Side-chain changes in a nanobody designed against a RelE/ParE family toxin

The target was a type II toxin-antitoxin system RelE/ParE family toxin from a Candidatus Bathyarchaeota archaeon: MGKAKYSLAVTKRFKKSFEKLPKDVQERVYEKLILLLENPHLGIRLRGELSGLYRLRVGDYRVIYAIDKEKRLIVLLDVGHRRRIY

The starting binder was a nanobody of 121 residues: QVQLVESGGGLVQAGGSLRLSCAASGFKGRIESEAWYRQAPGKEREWVAAISASRNSARYADSVKGRFTISRDNAKNTVYLQMNSLKPEDTAVYYCNVLEDINLILMLGYWGQGTQVTVSA

The two are predicted to dock like this:
């Protein structure tokens, strides 16, 4: 039908962290990220030190992201195992 | 411009088969992923299957493993979803998705219009 409402913006930190993930995890991350294009609030809103950011669960891994509603961007900040990333 | 054209949906009895097609054209950047998602009434859209540039990366949701097969015909620039042993719980609108990588920083997602699959008991 057409272009999704939101676009993904990939930070340098996210890219480096993502490239270290096993290939099958990388693909599972993409499957979930595509759902954010329809529902940016699919993740949990974070509190405390990371207030204003969101966390999306992908199995044992977590994606940290921000939502820029004005620019229609989902800014991918980091990804990692749940024990190593908030 | 970018076009995704889905076809192959319909009404089928449980145990039957359908083959969905998604013809893609007009992309300027690198195709990062090609996938099928589905959305049943009152539910969130969910991932069904995906195929990547790597041929080893055909992957399926647990609920469809062994019954569905995703494939690509490079000559026709078309992605297929072969759905066998259909169940009433497979009833949904099925969407093709393409994720395009523009410049390694910005990725754009595209959806087809959806094709209805209805599986009667």
């Amino acid at each position: 039908m057409g272009k999704a409402k939101y676009s993904l913006a990939v930070t340098k930190r996210f890219k480096k962290s993502f490239e270290k993930l096993p290939k099958d995890v990388q693909e599972r991350v993409y499957e979930k990220l595509i759902l954010l294009l329809e529902n940016p609030h699919l993740g949990i809103r974070l509190r405390g030190e990371l207030s204003g950011l969101y966390r999306l669960r992908v199995g044992d891994y977590r994606v940290i992201y921000a939502i820029d509603k004005e620019k229609r961007l989902i800014v991918l900040l980091d990804v990692g195992h749940r024990r190593r990333i908030y | 411009q970018v076009q995704l054209v889905e076809s192959g949906g319909g009404l089928v009895q449980a145990g039957g088969s359908l083959r969905l097609s998604c013809a893609a054209s007009g992309f300027k950047g690198r195709i990062e992923s090609e996938a099928w998602y589905r959305q049943a009434p009152g539910k969130e859209r969910e991932w069904v299957a995906a195929i990547s540039a790597s041929r080893n990366s055909a992957r399926y949701a647990d609920s469809v493993k062994g019954r569905f097969t995703i494939s690509r015909d490079n000559a026709k620039n078309t992605v297929y979803l072969q759905m066998n042993s259909l169940k009433p719980e497979d009833t949904a609108v099925y969407y093709c998705n393409v994720l395009e990588d523009i410049n390694l920083i910005l990725m754009l997602g595209y959806w087809g219009q959806g094709t209805q699959v209805t599986v009667s008991a």

All structures and effects on binding described here were computed, and none was tested by experiment. Residues are numbered sequentially along each chain, not by an antibody scheme.

The site had two parts. Near the target's N-terminus, the binder's CDR3 and the framework just after it lay like an added strand, with backbone hydrogen bonds from binder I105, M107, G109 and W111 to target V10, L8, A4 and G2, respectively. Alongside, a target helix presented Y30, I34 and L35 next to the charged E27, R28 and E31. Binder Y37, N97, L99 and W111 gathered around target I34, while CDR2 faced the charged patch. Each variant was built on the best design so far, called the parent, and compared with it.

With G109→R in place, the binder was predicted to fall far behind the parent. This CDR3 glycine had made a backbone hydrogen bond with target A4, and with arginine the binder could no longer be placed reliably on the target. A long, charged side chain probably had trouble fitting near the hydrophobic target residues I34 and L37.

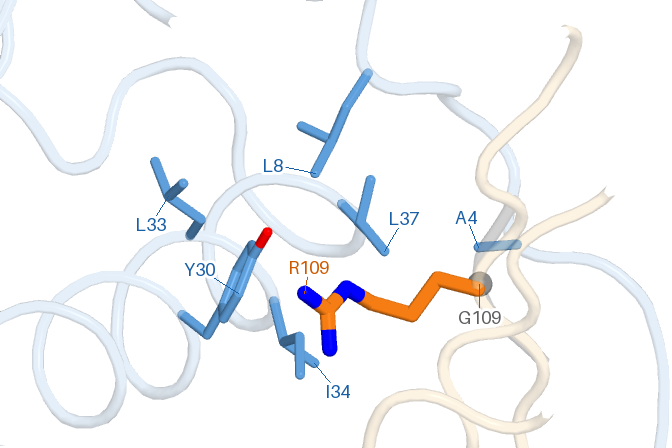
G109→R is laid onto the parent's pose near target A4, I34 and L37, with the old side chain gray, the new one orange and target residues blue. Throughout, dashed lines are the polar contacts of just the one model drawn; some don't hold up in repeat predictions, and the text doesn't count them.

In this binder, G109→S greatly boosted predicted binding. Serine kept the backbone hydrogen bond to target A4, and binder W111 stopped resting against that alanine, so the contacts did not explain the gain. Serine is less flexible than glycine and may have steadied the strand while taking up little room. This variant became the parent.

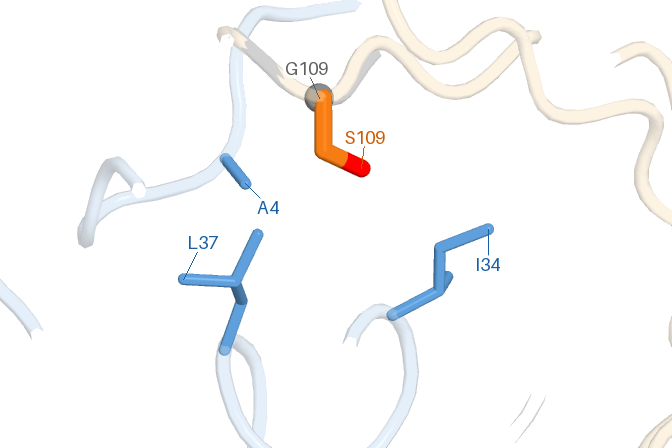
G109→S is shown with target A4, I34 and L37.

The modeled interface after S109→T was much poorer than the parent's. Serine had paired with the backbone of target A4, whereas the threonine variant had no dependable binding arrangement. Threonine usually suits strands, so this result, together with that for arginine, suggested too little space for even an extra methyl group.

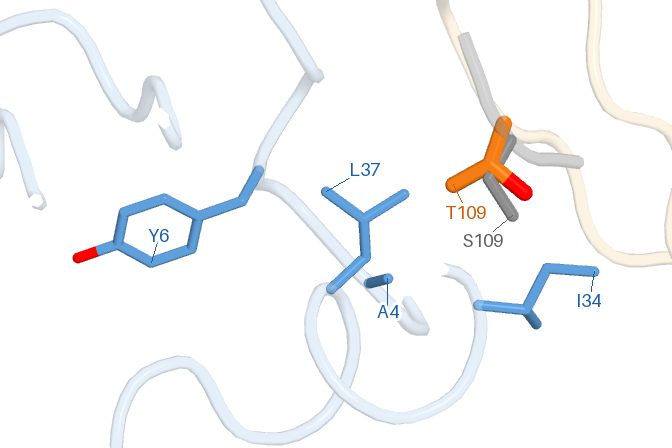
S109→T is shown with target A4, Y6, I34 and L37.

Predicted affinity after S57→T was essentially unchanged. This CDR2 serine had hydrogen-bonded to target E27 in the starting design but had no consistent contact in the parent, and threonine only grazed E27. The added methyl group seemed to offer little, and serine stayed.

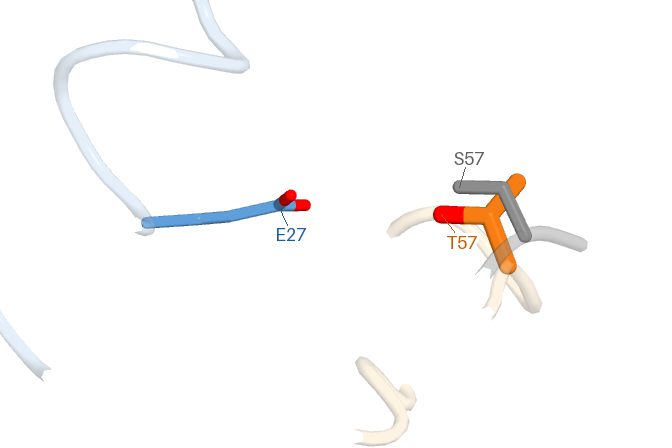
S57→T is shown beside target E27.

Carrying R59→E, the binder was expected to underperform the parent by a wide margin. In CDR2, R59 had lain against target E27 and R28 and formed a salt bridge with target E31, despite the nearby positive charge of R28. The glutamate variant gave no trustworthy model of the complex. Reversing the charge presumably replaced attraction to the target's glutamates with repulsion.

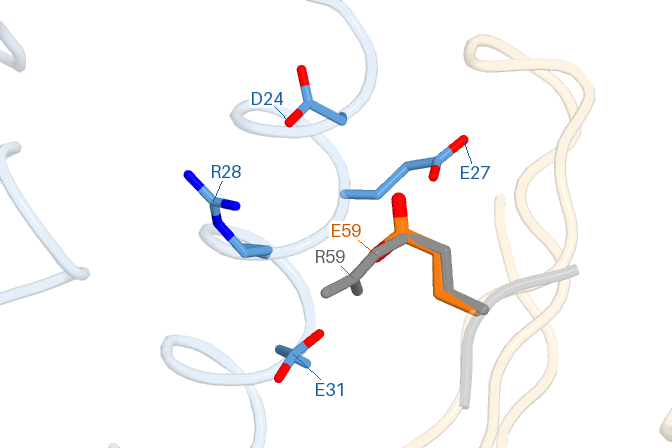
R59→E is laid onto the parent's pose near target D24, E27, R28 and E31.

The change L99→F sharply reduced computed binding. This CDR3 leucine had nestled against target Y30 and I34, and with phenylalanine the binder's position became uncertain. Both side chains are hydrophobic, so the likely problem was shape, with a broad, rigid ring unable to use the space that leucine filled.

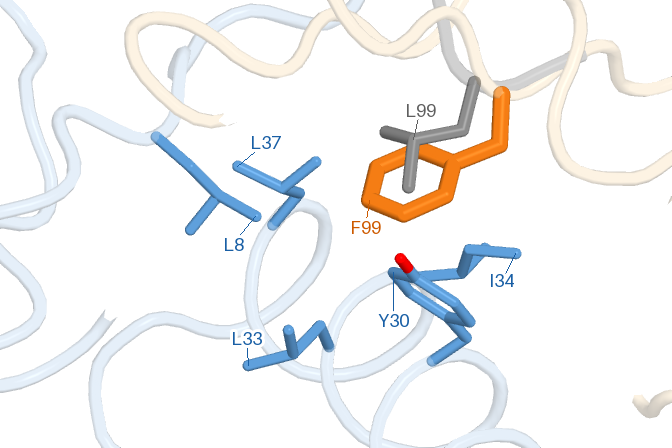
L99→F is shown with target L8, Y30, I34 and L37.

For R59→Y, the predicted interface was far worse than the parent's. Arginine had formed a salt bridge with target E31, and no convincing placement emerged for the tyrosine variant. Tyrosine offers bulk and a hydrogen-bonding group, but these apparently could not stand in for a positive charge.

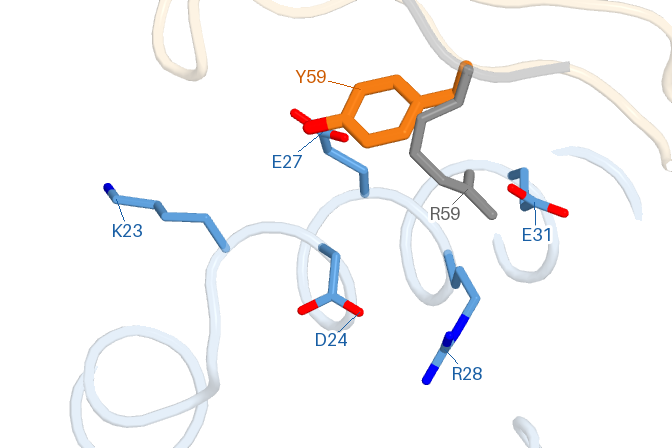
R59→Y is laid onto the parent's pose near target E27, R28 and E31.

Estimated affinity after R55→L was greatly reduced. This CDR2 arginine had leaned on target K23 and formed a salt bridge with target E27. Leucine touched both residues but could not pair with the charge, which suggested that nonpolar contact was a poor substitute on this polar part of the helix.

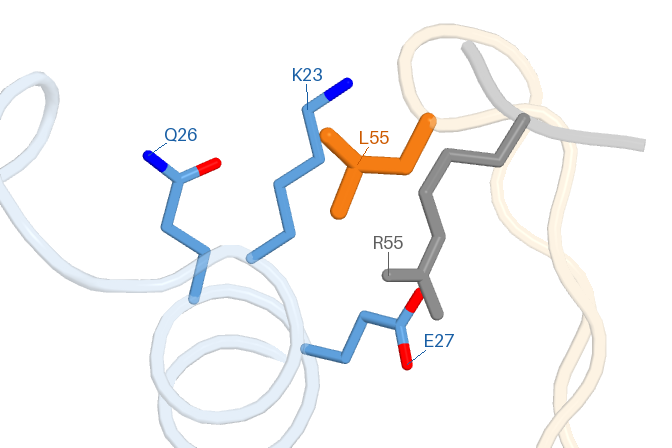
R55→L is shown with target K23, Q26 and E27, with the parent laid onto the new pose.

With R59→N, the binder appeared in the models to be much weaker than the parent. Arginine had spanned target E27, R28 and E31, while the asparagine variant found no well-defined position. Asparagine is polar but short and neutral, so it probably lacked both the reach and the charge for this patch.

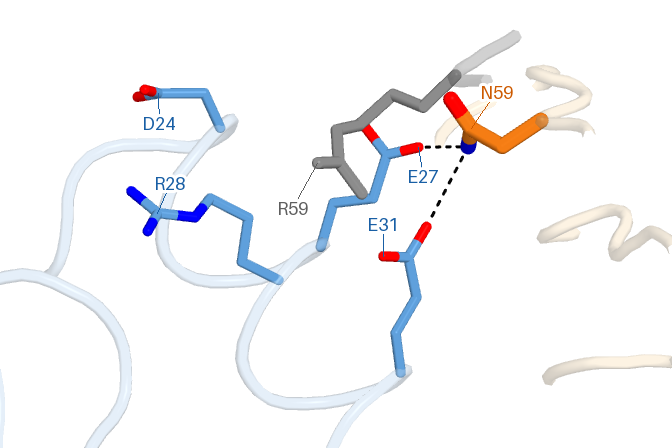
R59→N is shown with target D24, E27, R28 and E31.

In the same parent, R59→H cut predicted binding steeply. Histidine lay against target E27 and hydrogen-bonded to it, and binder L104 gained a backbone hydrogen bond to target K15. However, the salt bridge to target E31 and the contact with target R28 were gone. Histidine is mostly uncharged at neutral pH, and the new hydrogen bonds seemed unable to make up for the lost ion pair.

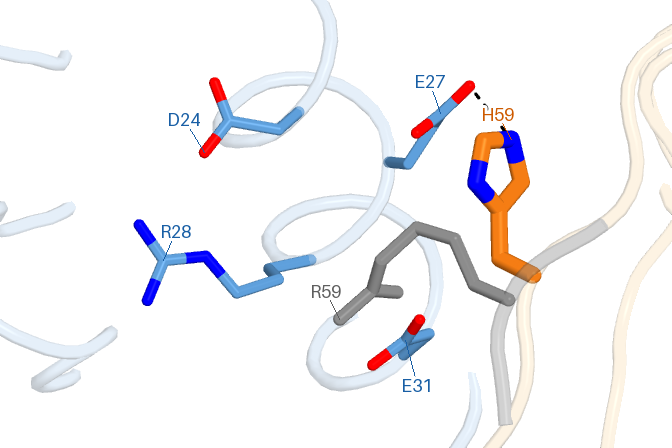
R59→H is shown with target D24, E27, R28 and E31.

The computed interface with M107→F was about as good as the parent's. Phenylalanine preserved this CDR3 position's backbone hydrogen bond to target L8 and its packing against target L8 and V10. It lost methionine's contact with target Y30, while binder L104 gained a backbone hydrogen bond to target K15. Either hydrophobic side chain seemed acceptable, and methionine was retained.

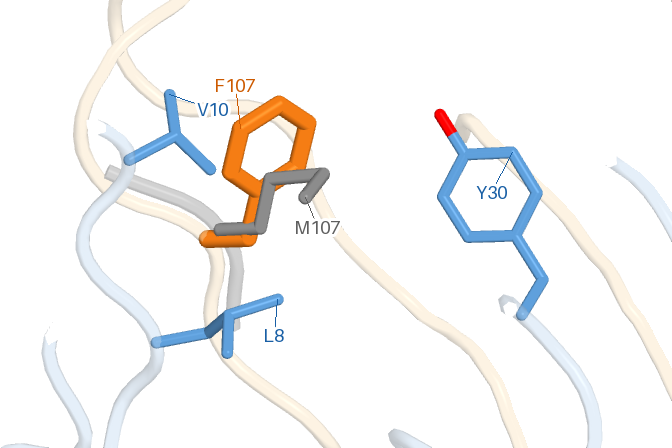
M107→F is shown with target L8, V10 and Y30.

Expected affinity after L104→W stayed about the same. Leucine at this CDR3 position only brushed target V10 and K15, and the much larger tryptophan did no more. The extra surface apparently found nothing to bury itself against, and the change was not kept.

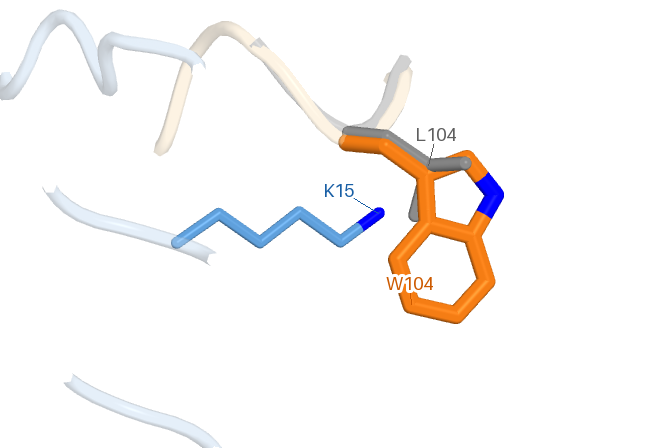
L104→W is shown beside target K15.

With S33→N in place, the binder was predicted to trail the parent badly. This CDR1 serine had made only faint contact with target I34, yet the asparagine variant could not be positioned with confidence. So slight a contact did not explain the loss, though a polar amide may have been costly to bury beside isoleucine.

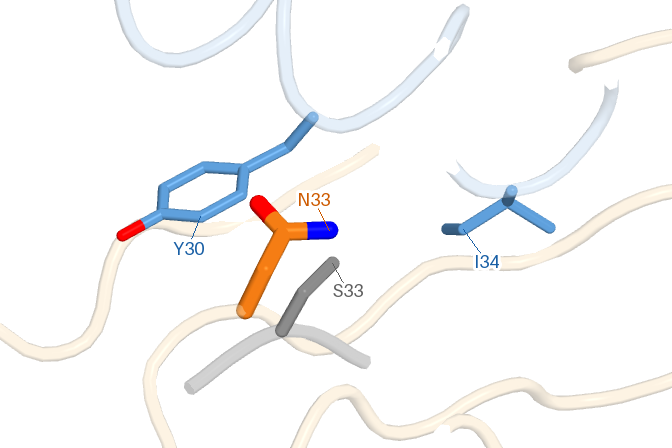
S33→N is shown with target Y30 and I34.

The change I105→S strengthened modeled binding. At this CDR3 position, isoleucine and serine made the same backbone hydrogen bond with target V10, so the contacts offered no clear reason. Isoleucine had shown no packing against the target, and a small polar residue may simply have suited the spot better. The change was carried forward alongside G109→S.

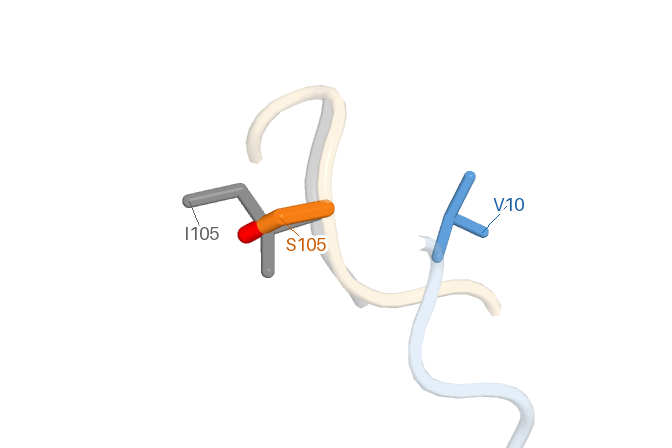
I105→S is shown beside target V10.

For S33→L, the predicted interface was better than the parent's. Where serine had skimmed target I34, leucine lightly touched target Y30, E31 and I34. Binder A50 also came to rest against target E31, and binder R55 against target E27. Since the similarly sized asparagine had fared poorly, leucine's nonpolar character probably mattered, perhaps helping CDR2 settle on the helix. This variant became the parent.

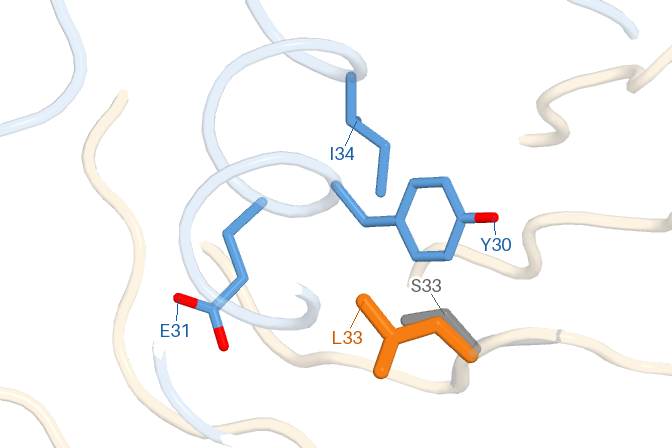
S33→L is shown with target Y30, E31 and I34.

Computed affinity after N97→W dropped sharply. Asparagine at the base of CDR3 had sat against target I34, whereas tryptophan reached target L8 and L37 and the whole binder shifted. Binder Y37 moved its hydrogen bond from the backbone of target E31 to that of I34 and lost contact with target L35. Binder W47 likewise moved from target E31 to I34, and binder R45 met target K5. The large ring seemed to fit only by displacing the framework along the helix.

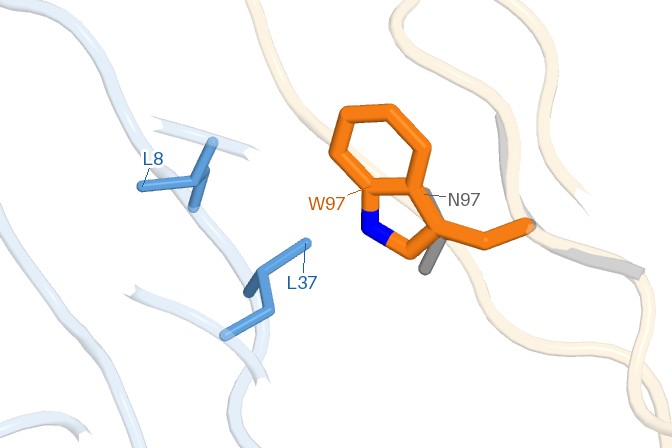
N97→W is shown with target L8 and L37, with the parent laid onto the new pose.

Carrying R30→S, the binder was predicted to roughly match the parent. Neither residue at this CDR1 position made a lasting contact with the target. Unlike binder R55 and R59, this arginine had no salt bridge across the interface to lose, which probably explained the indifference. The parent was kept.

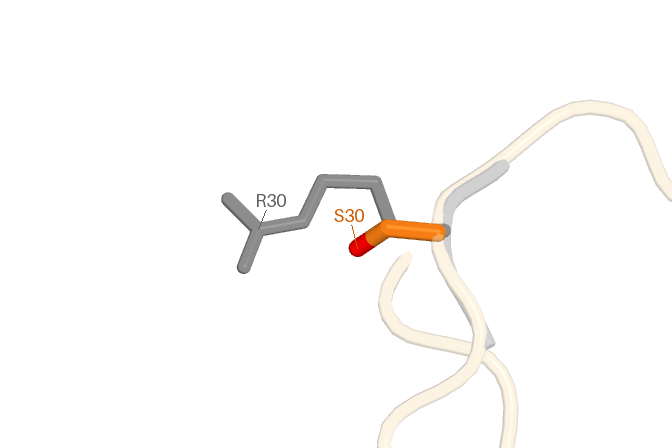
R30→S is shown with no target residue close enough to be drawn.

Tried again in the parent that now held L33 and S105, R59→Y greatly reduced predicted binding. Tyrosine hydrogen-bonded to target E27 and lay across target E27, Y30, E31 and I34, but the salt bridge to E31 was lost and the binder moved. Binder L33 and W47 gained packing against target I34. Binder Y37 traded target I34 and L35 for E38 and lost its hydrogen bond to the backbone of target E31. Broader contact at position 59 apparently did not repay the missing charge and the displaced framework.

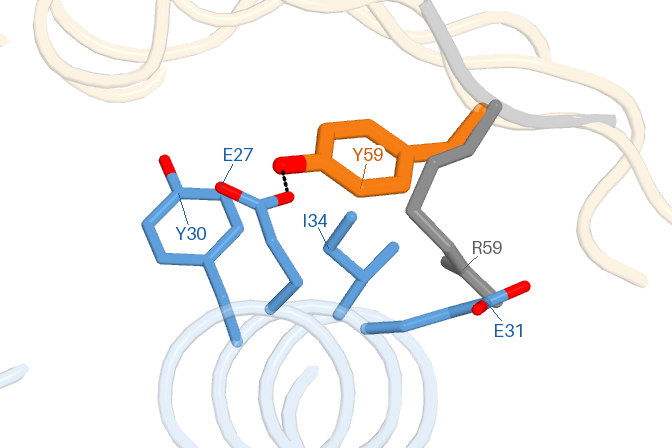
R59→Y is shown with target E27, Y30, E31 and I34, with the parent laid onto the new pose.

The best design overall carried S33→L + I105→S + G109→S and was predicted to bind far better than the starting nanobody, with a confidently modeled interface: QVQLVESGGGLVQAGGSLRLSCAASGFKGRIELEAWYRQAPGKEREWVAAISASRNSARYADSVKGRFTISRDNAKNTVYLQMNSLKPEDTAVYYCNVLEDINLSLMLSYWGQGTQVTVSA

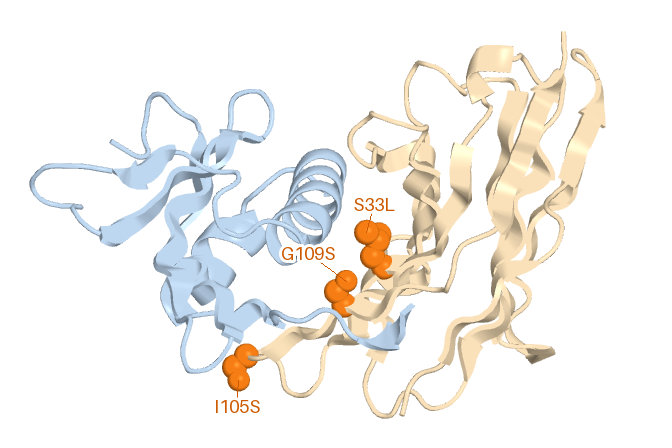
The whole final complex is shown with the target pale blue, the binder pale orange and the side chains that differ from the start as orange spheres.

Taken together, the predictions favored a binder that paired with the target's N-terminal segment while fitting closely against the neighboring helix. The pairing ran through the backbones of binder S105, M107, S109 and W111. Serine did best at position 109, ahead of glycine, threonine and arginine, and it also surpassed isoleucine at 105. Position 107 accepted methionine or phenylalanine against target L8.

Around target Y30 and I34, the models favored moderately sized binder side chains, with leucine at 33 and 99 and asparagine at 97. Binder Y37, W47 and W111 also covered the helix, although they were never varied. At the charged patch, the predictions favored arginine at binder positions 55 and 59. In the final model, R55 hydrogen-bonded to target Q26 and lay against target E27 and Y30, while R59 kept its salt bridge to target E31.

The changes tried at binder positions 30, 57 and 104 made little predicted difference. Those to avoid, according to the models, were removing either CDR2 positive charge, placing asparagine at binder position 33, and crowding positions 97, 99 or 109 with larger side chains.